Substitutions in a nanobody against a YciI family protein

The site on this YciI family protein from Pantoea dispersa posed a mixed chemical problem. An exposed strand offered backbone hydrogen bonds and acidic side chains, while the helices beside it presented nonpolar patches among polar residues. A binder had to accommodate both within a short distance. All structures here were computed, and every change in binding is a prediction rather than a measurement.

Target sequence: MLFSITLHYLHSSEELKLHADAHKQWLSQSIRTGNIIFAGPVNDGSGGYILAQYADETELTRSLSADPFVSFGLVETEFRAVTAAICAEPFARQWAAESKAIPINA

Starting nanobody sequence: QVQLVESGGGLVQTGGSLRLSCAASGRTSSLRSVGWFRQAPGKEREFVSSIIWISDVPFYANSVKGRFTISRDNAKNTVYLQMNSLKAEDTAVYYCAATTRNLISPRRPRSYDYWGQGTQVTVSS

Computed backbone of the complex, before any changes:
Amino acid sequence: MLFSITLHYLHSSEELKLHADAHKQWLSQSIRTGNIIFAGPVNDGSGGYILAQYADETELTRSLSADPFVSFGLVETEFRAVTAAICAEPFARQWAAESKAIPINA
Amino acid sequence: QVQLVESGGGLVQTGGSLRLSCAASGRTSSLRSVGWFRQAPGKEREFVSSIIWISDVPFYANSVKGRFTISRDNAKNTVYLQMNSLKAEDTAVYYCAATTRNLISPRRPRSYDYWGQGTQVTVSS
Repeated sequence: MLFSITLHYLHSSEELKLHADAHKQWLSQSIRTGNIIFAGPVNDGSGGYILAQYADETELTRSLSADPFVSFGLVETEFRAVTAAICAEPFARQWAAESKAIPINA
Repeated sequence: QVQLVESGGGLVQTGGSLRLSCAASGRTSSLRSVGWFRQAPGKEREFVSSIIWISDVPFYANSVKGRFTISRDNAKNTVYLQMNSLKAEDTAVYYCAATTRNLISPRRPRSYDYWGQGTQVTVSS
């Protein structure tokens, strides 16, 4: 299942910086396991965004609970389960095999 | 359409223990998280602990880590807060709260839609 995930910052950027390296390591490990597709900051500075794949909400919850930003209470995390119905072909191949794949051509 | 009823509050000496209970009724299948907040006189309601309803993953405020344990009895739709090594600063009205929103570790009072009436905890020396 695909999940759209938003992290809402609850603390100052200085407090977040104390845990930023550990958060980045958690992100990297979750990318290596194939769960996180991409992650990045929200442009207005209010938090972070993660697009991820997990088997269900239970696995999503356990994984996010190990994020230092979550475990140290620095963020509140909102999520939505998403069905990838129509995708660019490279995305469909990797993360949405049941979607309608649309070729990307110049 | 969720009702929450707290119990187990009381008077206890410093270093003592109490166990709070929060019984949930109504549409409990829609719950996502249940948590505890507390409010001392003249202070704002503050987060104490929460548990994810489906996976039983707990979260704690830093001030209570190692002393308080949140747990859930699925068969009774009840959440417990075991409070050990109590301190004077733990004195407050403790509120059970619940949310049906898709949140992980909801820590703001605004993220919770259902609230109990509160139970008084008083820690004396």

Residues are numbered sequentially along each chain, not by an antibody scheme. At the start, the binder's CDR3 ran along the target strand, with N102 and I104 pairing with the backbone of target F79 and T77. CDR2 rested on the helices, and binder R32 in CDR1 formed a salt bridge with target E57.

The first step changed S to T at position 105 in CDR3, where the serine donated a hydrogen bond to the backbone of target V75. The variant was predicted to bind worse and was dropped. Threonine kept that bond and added contact with target V70, while binder S55 gained a hydrogen bond to target T61. These gains do not explain the result, though a branched side chain may have sat awkwardly in the loop.

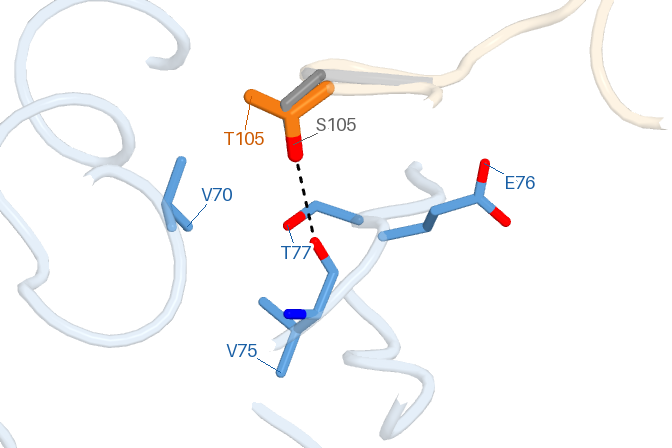
S to T at binder position 105 near target V70, V75, E76 and T77, with the old side chain gray, the new one orange and target residues blue. Each close-up shows one of several predicted models, with close polar atoms joined by dashes; a bond that most other predictions lack is treated as absent in the text.

Next came S to D at position 55 in CDR2, where the serine only grazed target T61. Predicted binding was essentially unchanged, and serine stayed. Aspartate lay loosely against target T58 and T61, probably too peripheral for its charge to matter.

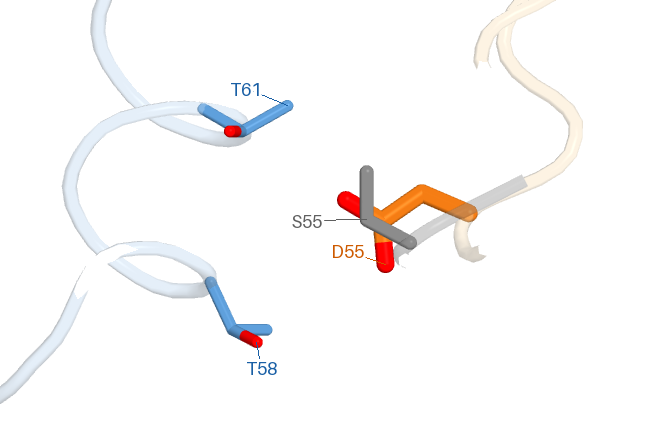
S to D at binder position 55, beside target T58 and T61.

Also in CDR2, V to I at position 57 replaced a valine that only just reached target T61 and S65. This variant was predicted to bind more tightly and became the best design so far. Isoleucine rested against target R62 and S65. Its extra carbon probably closed a small gap to the helix without adding a polar group in need of a partner.

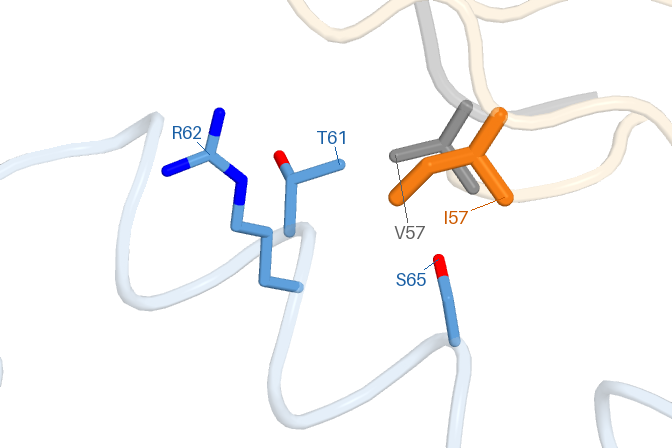
V to I at binder position 57, with target T61, R62 and S65.

With I57 in place, the following step made P to K at position 106 in CDR3. The proline had only slight contact with target E76. The substitution was predicted to diminish binding sharply and was discarded. Lysine likewise only brushed E76, forming no salt bridge, although binder S55 gained a hydrogen bond to target T61. The contacts leave the loss unexplained; the loop's shape may have been at issue.

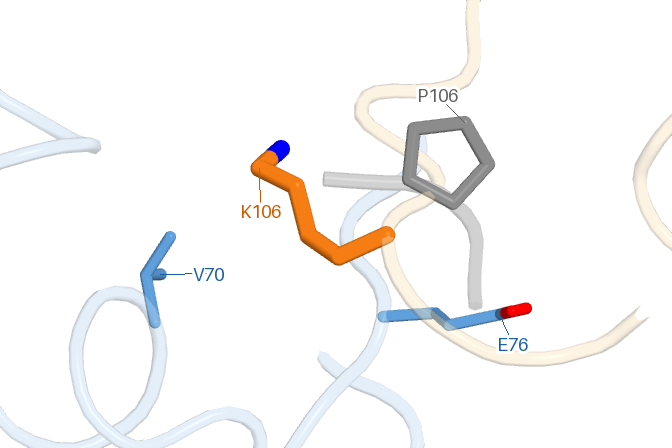
P to K at binder position 106, near target V70 and E76.

S to D at position 55 was then tried on the I57 design, in which the serine still lay at the margin of target T61. Predicted binding hardly moved, so serine was retained. Aspartate again skimmed target T58 and T61, suggesting that the neighboring isoleucine had not made this position more important.

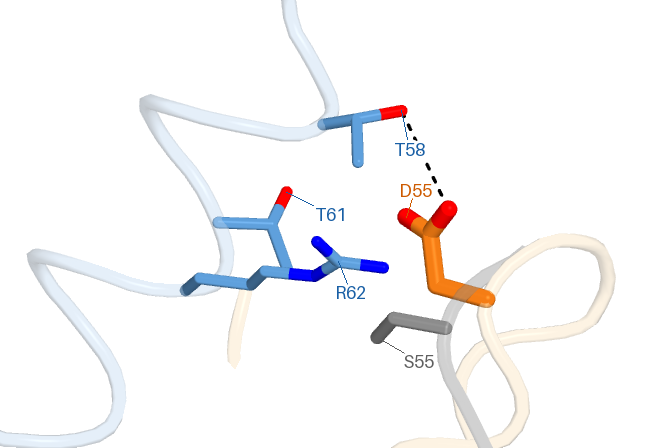
S to D at binder position 55, with target T58, T61 and R62.

The next substitution was I to V at position 104 in CDR3. Isoleucine nestled against target T61, L64 and F79 and paired its backbone with T77. The variant was predicted to bind about equally well and was not adopted. Valine preserved these contacts and made a further backbone hydrogen bond to T77. A slightly smaller branched hydrocarbon apparently served this nonpolar patch just as well.

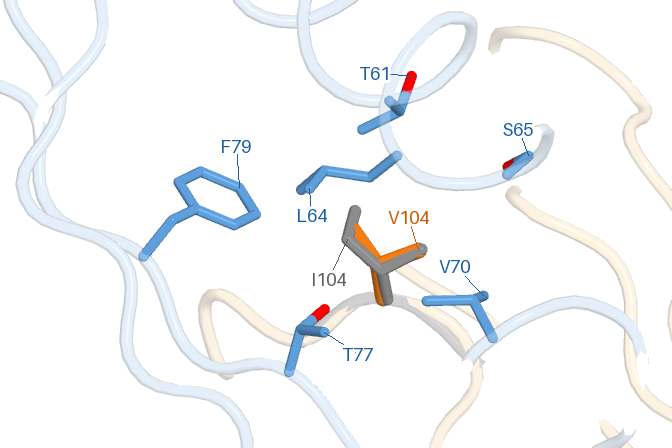
I to V at binder position 104, among target T61, L64, S65, V70, T77 and F79.

Back in CDR2, I to R at position 57 replaced the side chain lying on target R62 and S65. The arginine variant was predicted to bind more weakly, and isoleucine stayed. Arginine touched and hydrogen bonded to S65 but lost R62, while binder L103 picked up contact with target E76. A positive charge near R62 was probably a poor exchange for compact nonpolar packing.

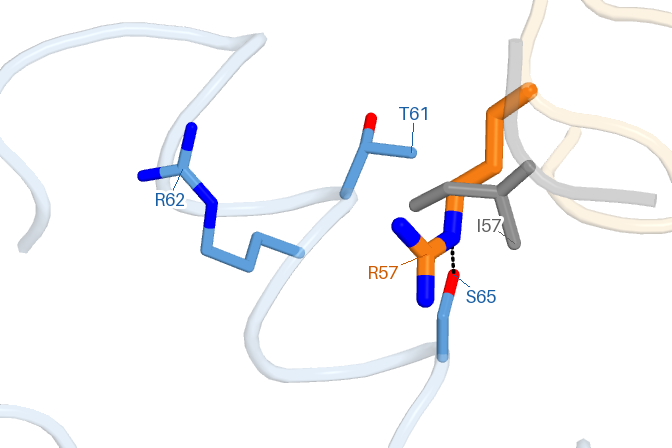
I to R at binder position 57, beside target T61, R62 and S65.

I to Q at position 104 altered the residue seated on target T61, L64 and F79. Binding was predicted to be far worse, and the substitution was set aside. Glutamine kept the T77 pairing and the contacts with T61 and L64, and hydrogen bonded to the T61 backbone, but it lost F79. The new bond probably could not repay the cost of removing water from an amide in nonpolar surroundings.

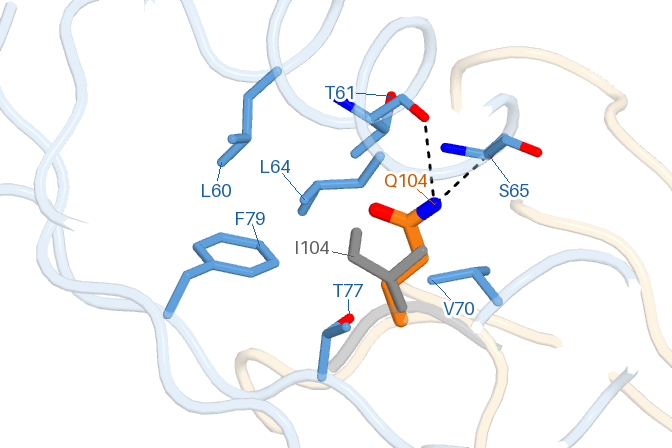
I to Q at binder position 104, among target L60, T61, L64, S65, V70, T77 and F79.

One residue earlier in CDR3, L to R at position 103 replaced a leucine resting on target E78. No clear change in binding was predicted, and leucine was kept. Arginine lay across target E76 and E78 and formed a salt bridge with E76. Elsewhere, CDR2 contacts shifted and binder R107 lost target L10 and G73. The long arginine stem may have stood in for leucine, with the other gains and losses canceling.

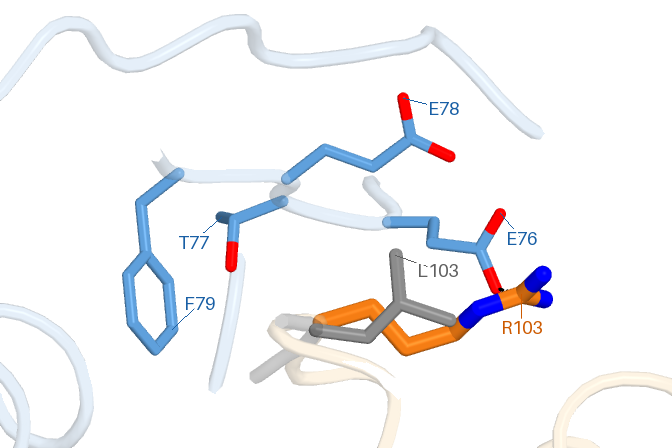
L to R at binder position 103, along target E76, T77, E78 and F79.

P to G at position 106 removed the ring that grazed target E76. This was predicted to boost binding, and the variant, carrying I57 and G106, became the best design so far. Glycine itself hardly touched E76, but binder R101 now met target E78 in a salt bridge, and binder L103 reached E76. Since lysine had fared so badly here, simply removing proline was unlikely to be the reason. Glycine's small size or unusual backbone freedom may have let the loop settle along the strand.

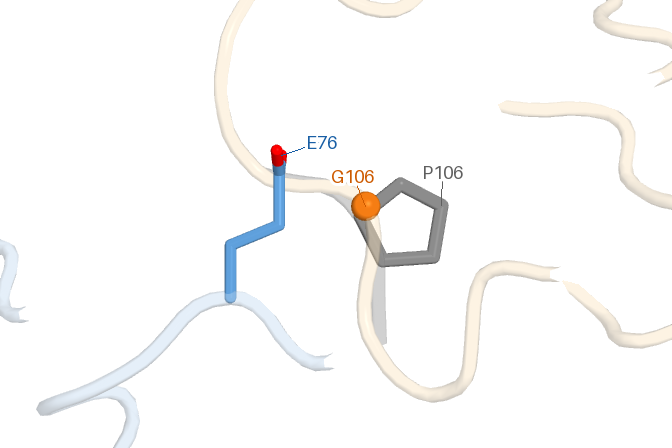
P to G at binder position 106, next to target E76.

On that design, R to Y at position 108 changed a well-connected CDR3 residue. The arginine lay against target H8, L10 and E76, hydrogen bonded to H8, and held E76 through both a backbone hydrogen bond and a salt bridge. The variant was predicted to bind worse and was dropped. Tyrosine kept everything except the salt bridge. Binder S105 and G106 gained hydrogen bonds to E76, but I52 and I57 lost target T61, and R107 lost target L10. The missing charge was a plausible cause, alongside these shifts.

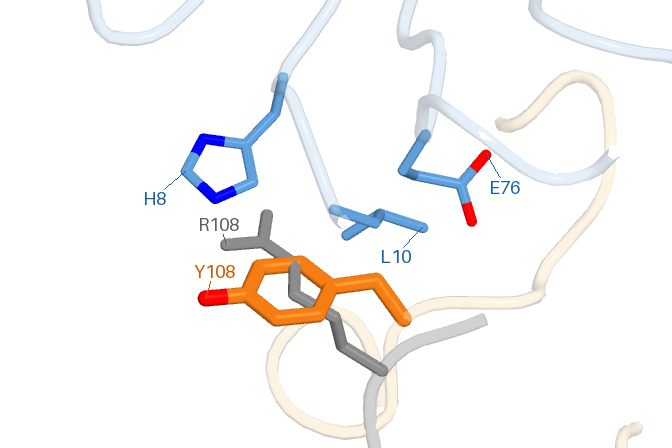
R to Y at binder position 108, with target H8, L10 and E76.

R to F at position 108 replaced the same arginine on target H8, L10 and E76. Weaker binding was predicted, so arginine remained. Phenylalanine preserved the packing and backbone bond but lost the salt bridge and the hydrogen bond to H8. Binder G106 gained a bond to E76, while S111 lost one. Both aromatic rings covered this surface, which suggested that arginine's charge or flexibility supplied something more.

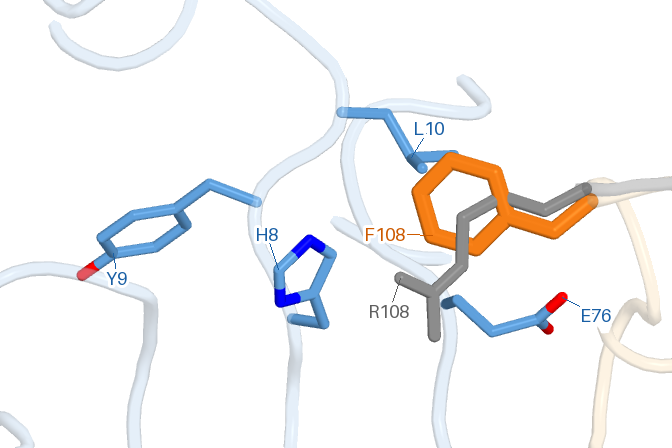
R to F at binder position 108, with target H8, Y9, L10 and E76.

The next step made L to N at position 103, where leucine now spanned target E76 and E78. The variant was predicted to bind much more weakly and was not kept. Asparagine only skimmed target E76, T77 and F79. Binder R101 lost its salt bridge with E78, and I57 lost target T61, though I54 reached target E57. A short polar residue probably covered the strand too poorly to support its neighbors.

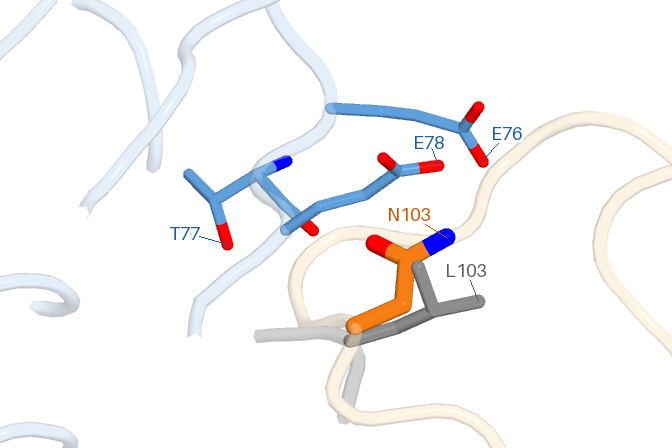
L to N at binder position 103, beside target E76, T77 and E78.

I to K at position 104 replaced the isoleucine then touching target T61, L64, T77 and F79. A large loss of binding was predicted, and isoleucine stayed. Lysine kept T61 and the T77 pairing but left L64 and F79, reaching target V70 and hydrogen bonding to S65. CDR3 gained hydrogen bonds to target E76, while CDR2 lost packing on T61 and S65. As with glutamine, extra polar bonds apparently could not replace a hydrocarbon in this patch.

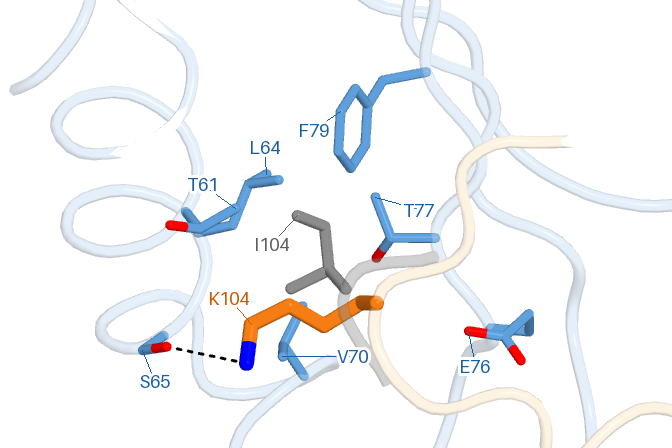
I to K at binder position 104, among target T61, L64, S65, V70, E76, T77 and F79.

Farther along CDR3, S to L at position 111 removed a hydroxyl that hydrogen bonded to target E76. Predicted binding stayed about level, and the substitution was not carried forward. Leucine leaned on E76 and binder G106 gained a backbone bond to it, while L103 lost its contact and R108 its salt bridge with that residue. These changes may have balanced, which cautioned against blaming the results at position 108 on the salt bridge alone.

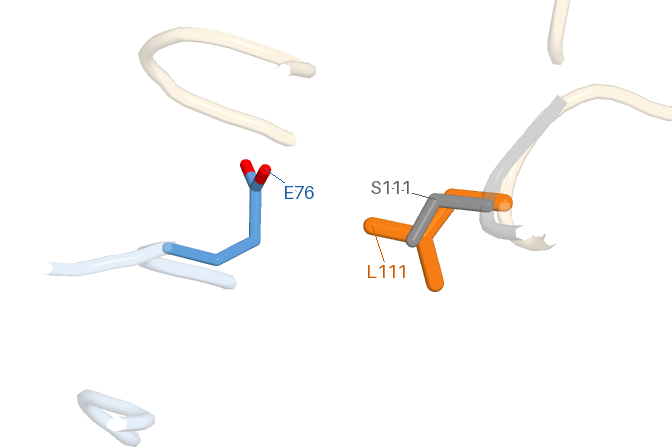
S to L at binder position 111, next to target E76.

L to S at position 103 shortened the side chain covering target E76 and E78. It was predicted to diminish binding greatly and was discarded. Serine hydrogen bonded to the target T77 backbone but gave up that packing. Binder I54 and I104 made small gains, yet R101 again lost E78 and I57 lost T61. With arginine tolerated and asparagine not, the position seemed to need a sizable carbon chain.

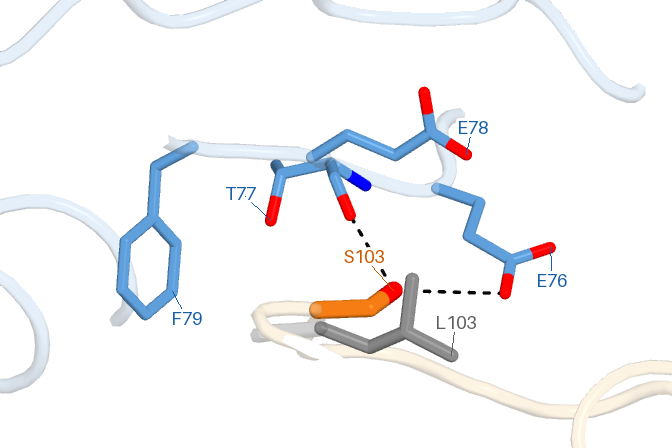
L to S at binder position 103, along target E76, T77, E78 and F79.

The best design overall carried V to I at position 57 and P to G at position 106. It was predicted to bind far better than the starting nanobody, with a confidently modelled interface.

Final sequence: QVQLVESGGGLVQTGGSLRLSCAASGRTSSLRSVGWFRQAPGKEREFVSSIIWISDIPFYANSVKGRFTISRDNAKNTVYLQMNSLKAEDTAVYYCAATTRNLISGRRPRSYDYWGQGTQVTVSS

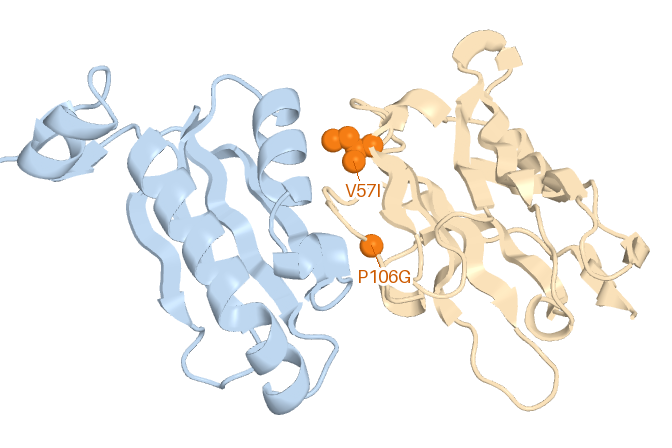
The whole final complex, with the target pale blue, the binder pale orange and the side chains that differ from the start as orange spheres.

For this target, the predictions favored a CDR3 paired with the strand at target T77 and F79, supported by close packing. Binder position 104 needed a branched hydrocarbon, isoleucine or valine, against target T61, L64 and F79. Position 103 needed enough side chain, leucine or arginine, to cover target E78. Isoleucine at 57 suited the helix at target R62 and S65, glycine was preferred at 106, and serine at 105. Arginine was favored at 108, near target H8, L10 and E76, while the untested R32 and R101 paired with target E57 and E78. Positions 55 and 111 tolerated the substitutions tried.

The predictions argued against glutamine or lysine at 104, short polar residues at 103, lysine at 106, arginine at 57, threonine at 105 and aromatic rings at 108. In these models, added hydrogen bonds did not make up for lost packing at 57, 103 or 104.